The target is the divalent-cation tolerance protein CutA from Rhabditida.

Target sequence: MSILRVVYITVPNENVANTLARSFVEKKLAACVNIVSNVKSVYEWEGKLSEDNELLLIVKTQQSHLESLQEELKQNHPYEVPEFVALPIDYASEPYGKWMLEQTKNK

Starting antibody Fv, numbered sequentially along each chain: VH: EVQLVESGGGVVQPGGSLRLSCVASGFAVSSAYMNWVRQAPGKGLEWVAFVRVVDGDKYYAESVRGRFTISRDDSKNTVFLQMDSLRPEDTAIYYCAKRPYRGPRSASGLYFEHWGQGTLVTVSS VL: QSALTQPASVSGSPGQSITISCTGTTSDVISLDFVSWYQQHPGKAPKAIIFDVSKRPSGISNRFSGSKFGNTASLTISGLQAEDEADYYCAAFGRRRRTLFGGGTKVTVL

This is the structural model for those sequences.
């Protein structure tokens, strides 16, 4: 299992998406963040079905950065409990995987 | 119906301590983001501290971090601000303010919907 | 330096419309999409008049409206009345879960 990770995060609007994505890349917490618009989120809260329009951040990073990424998210996301779901990348092409590690390399 | 009543203000010397109280009615303090906001005489509003609903984590303005402690007593429906190592620049009216909590996935509570009338803290020798 | 910049004062005559700006000037501002506005009369506690850019709490006159364009939020008071003479503050969601207030704007009704 590689040390590469993809993280799913949802955000309420474009400004939050842009601010967080830029911060993650600038701080070397992510190599890349894809911002996917027009996400419909459906869930239950206090016995009531809720539907929200959101954006999805697809964050490319490595295992060693997950705790720092989660802390950055907790500190700057307007939700009380923002979505943070990390998945292992089973396979990445060698050049892309190397690029991900270089971009998340602490200096 | 929602009311916030601050108390505990007074005159104190630099380096002293005070504990402010905010008694809430009409809602449970455990169900909302409780905040302190201050206003120095003739100056603007400055956010001071708040406590999170879900985990009780506490956040502070840089100007007070390490000197002030916010806390919540759910059984008395009361929020406190313990102020230590007070300085003349801490002189202000201190307001208790409520932000709504509408669940873990909501950003609609990013405003102070209810305010108390404030309690005056004067730090002078 | 304040993360949110407001003019120090704005004045208008009864019946006119005035607009107060609130501009994000630092990276400490996460978003103006949650900007709120507060009215404060002398000796009184602040009162929320706008939240989420343009929404009014219950009991707030529709003479108060809010908008946002780019990195600037605006509060507009139409049909200016003597009782609108007060200080007005914008607030925004900031980094480290902090609330950022503007420096305040004194509104004078001439």
């Amino acid at each position: 299992m590689s040390i590469l990770r993809v993280v799913y995060i949802t955000v309420p609007n474009e400004n939050v998406a842009n601010t967080l994505a830029r911060s993650f890349v600038e701080k070397k917490l992510a190599a890349c963040v894809n911002i996917v618009s027009n996400v419909k989120s459906v869930y239950e809260w206090e016995g009531k079905l809720s539907e929200d329009n959101e954006l999805l951040l697809i964050v490319k990073t490595q295992q060693s950065h997950l705790e720092s990424l989660q802390e950055e998210l907790k500190q700057n996301h307007p939700y009380e409990v923002p979505e943070f779901v990390a998945l292992p990348i089973d396979y990445a092409s060698e050049p892309y995987g190397k690029w991900m590690l270089e971009q998340t390399k602490n200096k | 119906e929602v009311q916030l009543v601050e108390s505990g203000g007074g005159v104190v010397q630099p380096g002293g301590s005070l504990r402010l109280s905010c008694v809430a009615s009409g809602f449970a303090v455990s169900s909302a983001y409780m905040n302190w906001v201050r206003q120095a005489p003739g100056k603007g509003l400055e956010w001071v501290a708040f406590v999170r609903v879900v985990d009780g984590d506490k956040y502070y303005a840089e100007s007070v971090r390490g000197r002030f402690t916010i806390s919540r007593d759910d059984s008395k429906n009361t929020v406190f601000l313990q102020m230590d190592s007070l300085r003349p620049e801490d002189t202000a009216i201190y307001y208790c303010a409520k932000r709504p909590y509408r669940g873990p996935r909501s950003a609609s509570g990013l405003y102070f919907e209810h305010w108390g009338q404030g309690t005056l803290v004067t730090v002078s020798s | 330096q304040s993360a949110l910049t407001q003019p120090a004062s704005v004045s208008g005559s009864p019946g006119q419309s005035i607009t107060i700006s609130c501009t994000g000037t630092t990276s400490d501002v996460i978003s103006l999409d949650f900007v709120s506005w507060y009215q404060q009369h002398p000796g009184k506690a602040p009162k929320a008049i706008i939240f989420d850019v343009s929404k009014r709490p219950s009991g707030i006159s529709n003479r108060f409206s809010g908008s946002k364009f780019g990195n600037t939020a605006s509060l507009t008071i139409s049909g200016l009345q003597a009782e609108d003479e007060a200080d007005y503050y914008c607030a925004a969601f900031g980094r480290r879960r902090r609330t950022l207030f503007g420096g305040g704007t004194k509104v004078t009704v001439l």

All structures here are computed, and every gain, loss or tie in binding is a prediction rather than a measurement.

## Design 1: CDR-H2

Problem: In the starting baseline, heavy-chain D55 forms a salt bridge with target K74, and heavy-chain Y59 hydrogen-bonds to target Q75. Is predicted binding gained or reduced with D55G and Y59N?

Solution: Reduced. G55 makes no lasting contact and N59 only grazes Q75. Either loss could be responsible.

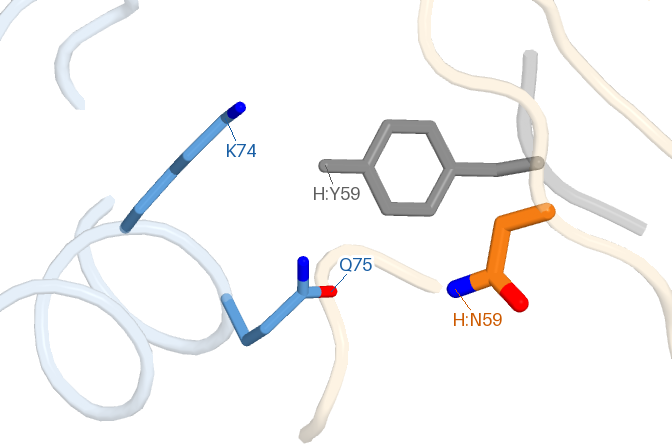
Heavy-chain Y59N near target K74 and Q75, with the old side chain gray, the new one orange and target residues blue. These views use one predicted model apiece and draw its polar contacts as dashes; the text follows the consensus of the predictions, so the two can differ.

## Design 2: CDR-L1 and CDR-L3

Problem: Light-chain D33 touches target N13 and hydrogen-bonds to N15. Light-chain R96 binds target Q75 and N76 through its backbone. Is there any binding benefit from D33A and R96Y?

Solution: No predicted benefit, no harm, so the baseline stays. A33 loses the hydrogen bond, while Y96 keeps the backbone bonds, which probably need no particular side chain.

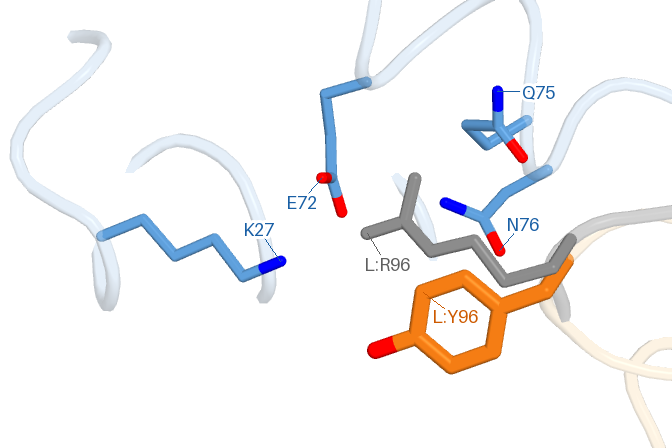
Light-chain R96Y with target K27, E72, Q75 and N76.

## Design 3: CDR-H3

Problem: Heavy-chain A107 rests against target P78 and Y79. Does the A107V variant represent an improvement in binding?

Solution: No, a predicted regression. Valine keeps those contacts and also reaches target P12, so lost contacts are not the explanation. Its branched side chain may fit the space less comfortably.

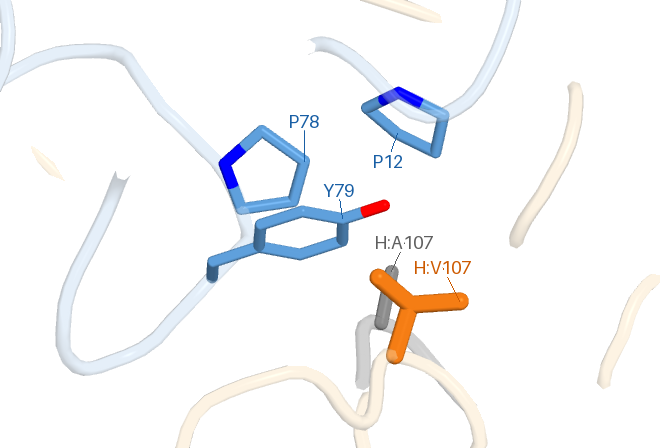
Heavy-chain A107V with target P12, P78 and Y79.

## Design 4: CDR-H3

Problem: Heavy-chain Y101 lies against target E80. Is binding enhanced by the Y101I variant?

Solution: Yes, predicted binding is enhanced, and Y101I joins the baseline. I101 has no stable target contact here, so the benefit may be indirect. Heavy-chain R105 gains a hydrogen bond to target S41, and light-chain S31 to target N13, though other bonds disappear.

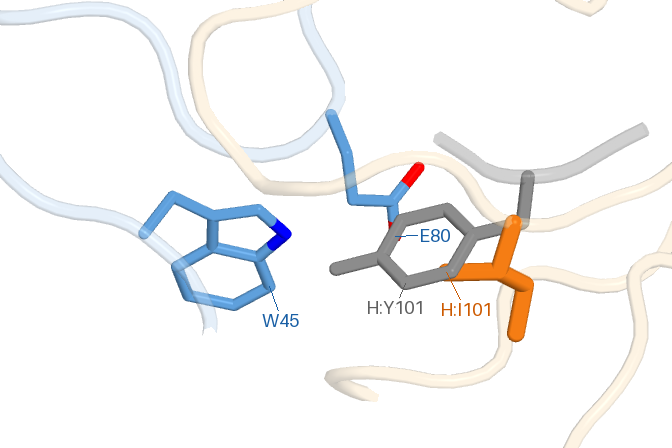
Heavy-chain Y101I with target W45 and E80.

## Design 5: CDR-H3 and CDR-L3

Problem: Heavy-chain L110 grazes target P78, while light-chain F93 covers target N76, H77 and P78. Is predicted binding gained or reduced with L110F and F93Q?

Solution: Greatly reduced. F110 now presses on P78, but Q93 loses N76 and H77. Replacing a broad ring with a polar side chain is the likelier cause, although the edits are not separated.

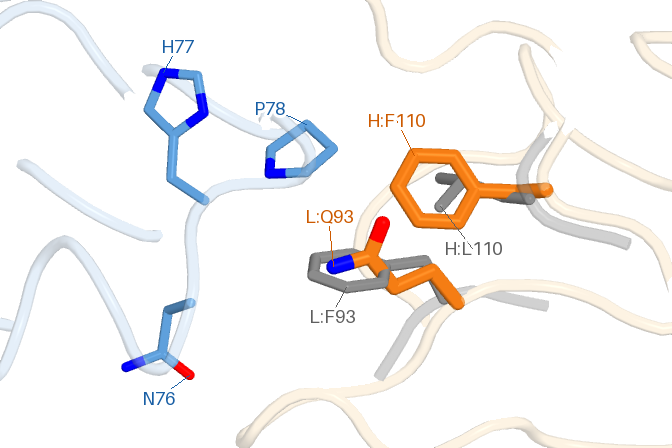
Light-chain F93Q and heavy-chain L110F with target N76, H77 and P78.

## Design 6: CDR-L1

Problem: Light-chain S31 hydrogen-bonds to target N13. Is there any binding benefit from S31N?

Solution: None. It is a predicted liability. N31 loses the bond and only brushes target N13, V16 and P78. Serine's short hydroxyl arm probably suits this spacing better than an amide.

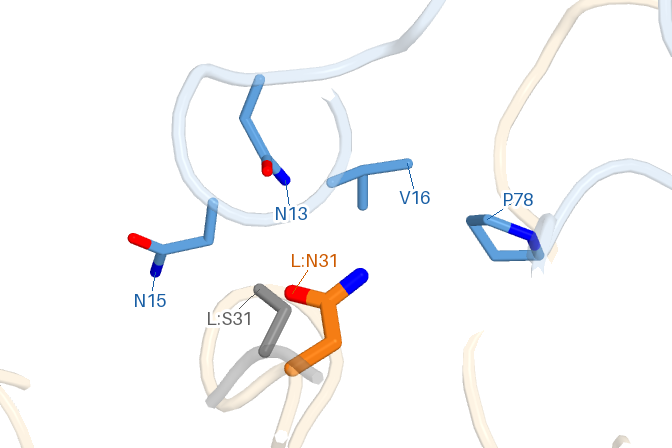
Light-chain S31N with target N13, N15, V16 and P78.

## Design 7: CDR-H1 and CDR-L3

Problem: Heavy-chain Y33 lies against and hydrogen-bonds to target E80. Light-chain R97 bonds to the target backbone at K74, Q75, H77 and Y79. Does the variant with Y33N and R97N represent an improvement in binding?

Solution: Yes, a predicted improvement, and both edits enter the baseline. N33 keeps the E80 bond, N97 keeps those to K74 and Q75, and heavy-chain R105 gains target T10 and Y79. Compact amides may supply the useful bonds with less bulk, but neither edit can be credited alone.

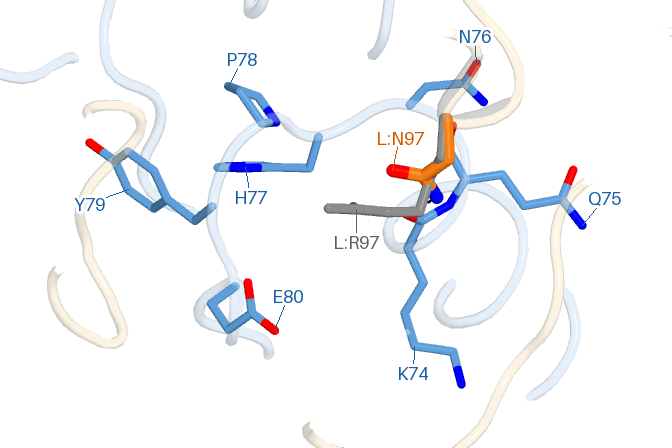
Light-chain R97N with target residues K74 through E80.

## Design 8: CDR-H3

Problem: Heavy-chain S106 only skims target P78, Y79 and E80. Is binding enhanced by the S106T variant?

Solution: No, predicted binding is essentially unaltered, and serine stays. Threonine skims the same residues, so its extra methyl group apparently finds little to do.

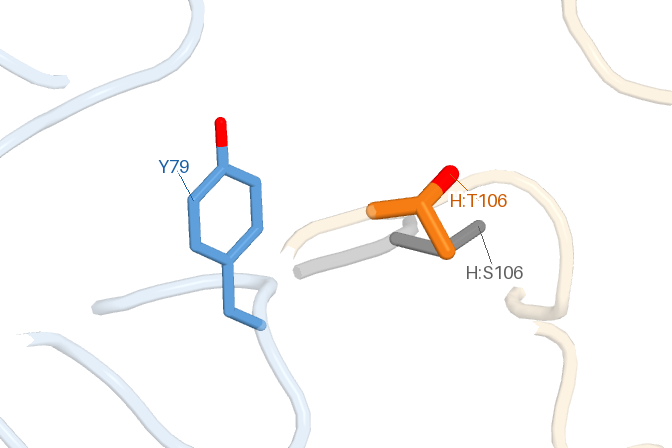
Heavy-chain S106T with target Y79.

## Design 9: CDR-L1 and CDR-L3

Problem: Light-chain D33 now hydrogen-bonds to target N13, and light-chain F93 covers target N76, H77 and P78. Is predicted binding gained or reduced with D33T and F93L?

Solution: Sharply reduced. T33 keeps its bond, but L93 holds only P78. Suspicion falls on position 93, where hydrophobicity alone may not replace a flat ring.

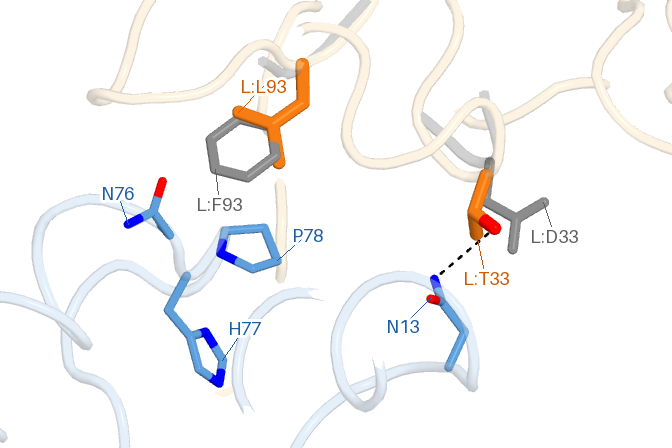
Light-chain F93L and D33T with target N13, N76, H77 and P78.

## Design 10: CDR-L3

Problem: Besides its backbone bonds to target Q75 and N76, light-chain R96 now forms a salt bridge with target E72, while sitting near the like-charged K27. Is there any binding benefit from R96N?

Solution: No benefit and no harm are predicted, and the baseline stands. N96 keeps only the backbone bonds. Arginine's attraction and repulsion may roughly cancel.

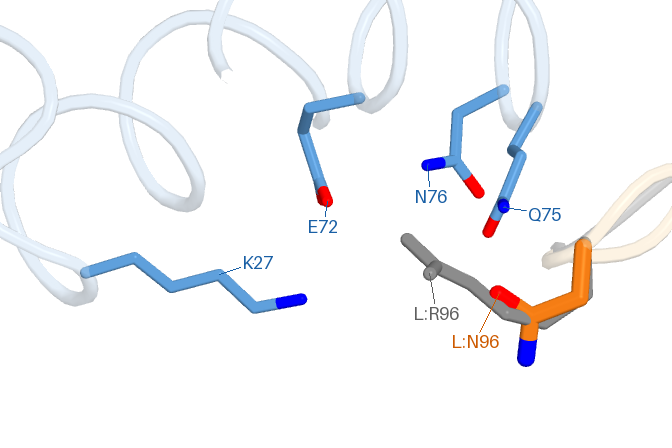
Light-chain R96N with target K27, E72, Q75 and N76.

## Design 11: CDR-H3 and CDR-L3

Problem: Heavy-chain I101 now touches target E80, and light-chain F93 covers target N76, H77 and P78. Does the variant with I101Y and F93W represent an improvement in binding?

Solution: No; predicted binding is neither better nor worse, and neither edit is kept. Both new residues preserve those contacts, although heavy-chain R105 loses target T10, S41 and Y79. Another aromatic ring seems acceptable at 93, though the edits could be offsetting each other.

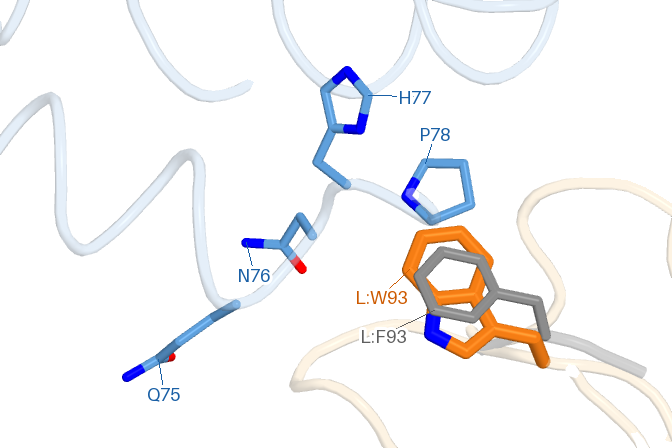
Light-chain F93W with target Q75, N76, H77 and P78.

## Design 12: CDR-H2 and CDR-L3

Problem: Heavy-chain D55 pairs with target K74. Light-chain R96 engages target E72, Q75 and N76, close to K27. Is binding enhanced by the variant with D55E and R96G?

Solution: Yes, enhanced in the prediction, and both edits join the baseline. E55 keeps the salt bridge, G96 keeps the backbone bonds, and heavy-chain R52 regains a salt bridge to target E80. Glutamate's reach or glycine's flexibility may help the loops settle; their contributions are not separated.

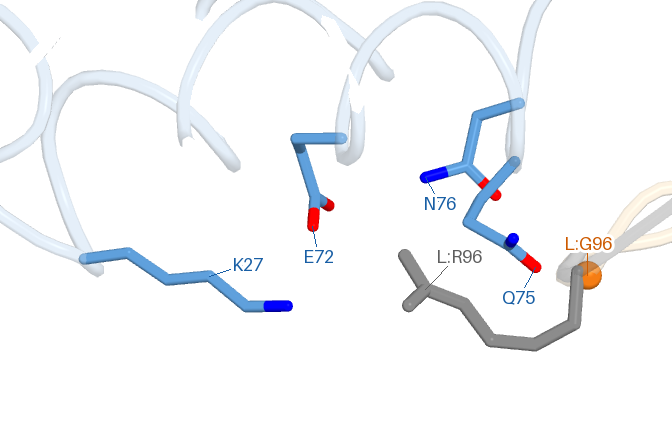
Light-chain R96G with target K27, E72, Q75 and N76.

## Design 13: CDR-H2 and CDR-H3

Problem: Heavy-chain R52 pairs with target E80. Heavy-chain R105 forms salt bridges with target E54 and E83, hydrogen-bonds to T10 and S41, and lies against Y43 and Y79. Is predicted binding gained or reduced with R52N and R105N?

Solution: Reduced. N52 makes no consistent contact, and N105 keeps only Y43. These acidic sites probably favor long, positive side chains, though either edit might dominate the loss.

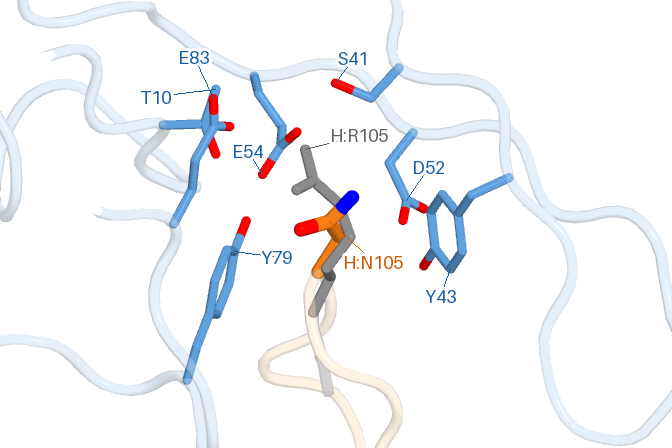
Heavy-chain R105N with target T10, S41, Y43, D52, E54, Y79 and E83.

## Design 14: CDR-L3

Problem: Light-chain F93 still covers target N76, H77 and P78. Is there any binding benefit from F93M?

Solution: None. It is a large predicted liability. Methionine touches the same residues, so contacts alone do not explain it. With glutamine, leucine and tryptophan in mind, this lone edit suggests that a rigid aromatic face is what matters.

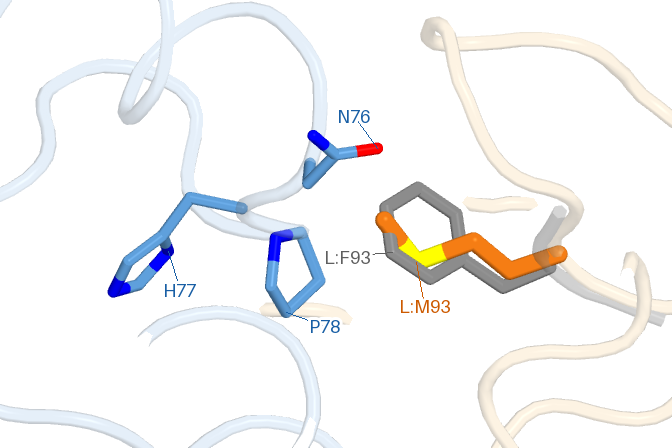
Light-chain F93M with target N76, H77 and P78.

## Design 15: CDR-H3

Problem: Heavy-chain R105 holds its polar network around target E54 and E83, while heavy-chain S106 skims target P78, Y79 and E80. Does the variant with R105F and S106M represent an improvement in binding?

Solution: No, a predicted regression. F105 stays against target Y43 and Y79, and M106 reaches target Y43 and D52. The added packing probably cannot repay arginine's lost salt bridges and side-chain hydrogen bonds.

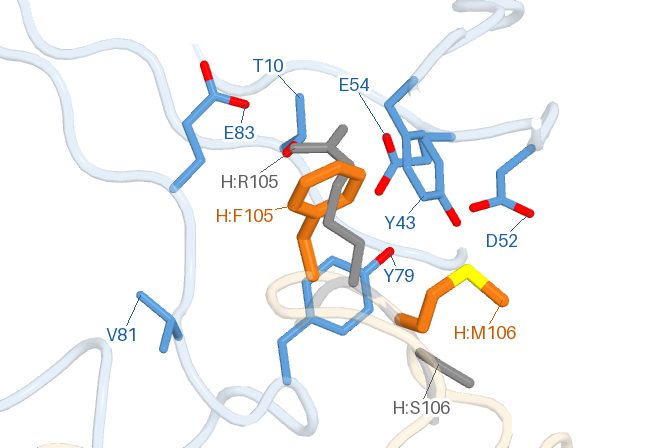
Heavy-chain R105F and S106M with target T10, Y43, D52, E54, Y79, V81 and E83.

## Design 16: CDR-H3 and CDR-L1

Problem: Heavy-chain G103 grazes target W45 and E80. Light-chain I30 nestles against target V16, T19 and N76. Is binding enhanced by the variant with G103S and I30N?

Solution: No, predicted binding is greatly diminished. S103 meets W45, but N30 makes only glancing contacts. Lost hydrophobic packing is a plausible cause, though replacing glycine could also strain the heavy-chain loop.

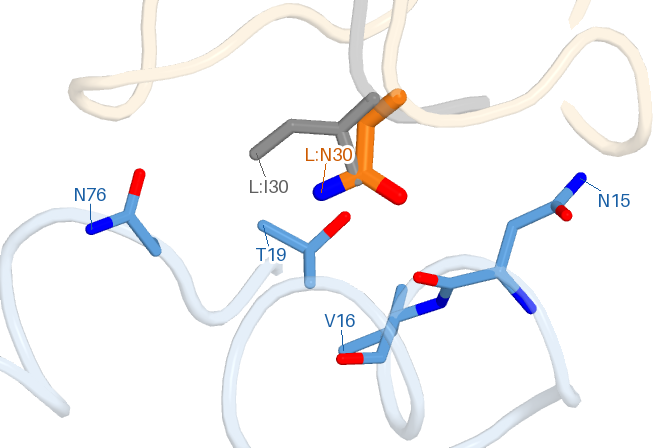
Light-chain I30N with target N15, V16, T19 and N76.

## What the target wants

Design 12 is the best overall and is predicted to bind far better than the start. It carries heavy-chain Y33N, D55E and Y101I, with light-chain R96G and R97N.

Final sequence: VH: EVQLVESGGGVVQPGGSLRLSCVASGFAVSSANMNWVRQAPGKGLEWVAFVRVVEGDKYYAESVRGRFTISRDDSKNTVFLQMDSLRPEDTAIYYCAKRPIRGPRSASGLYFEHWGQGTLVTVSS VL: QSALTQPASVSGSPGQSITISCTGTTSDVISLDFVSWYQQHPGKAPKAIIFDVSKRPSGISNRFSGSKFGNTASLTISGLQAEDEADYYCAAFGRGNRTLFGGGTKVTVL

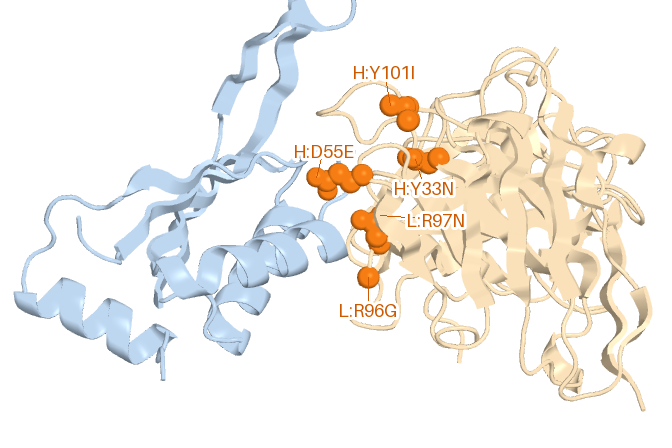
The final complex, with the target pale blue, the binder pale orange and side chains that differ from the start as orange spheres.

The predictions favor an aromatic ring at light-chain 93, over target N76, H77 and P78. In the light chain they also favor hydrophobic I30 against target V16, small S31 bonding to target N13, and backbone bonds from positions 96 and 97 around target Q75, where arginine is unnecessary.

In the heavy chain, they favor acids at 55 and 57 facing target K74, R52 and N33 facing target E80, and R105 reaching target E54 and E83. Isoleucine is preferred at 101, and alanine at 107 beside target P78.

The clearest edits to avoid are a non-aromatic residue at light-chain 93, asparagine at light-chain 31 and valine at heavy-chain 107. Removing the heavy-chain salt bridges or making light-chain 30 polar also looks unfavorable, though that evidence comes only from paired edits.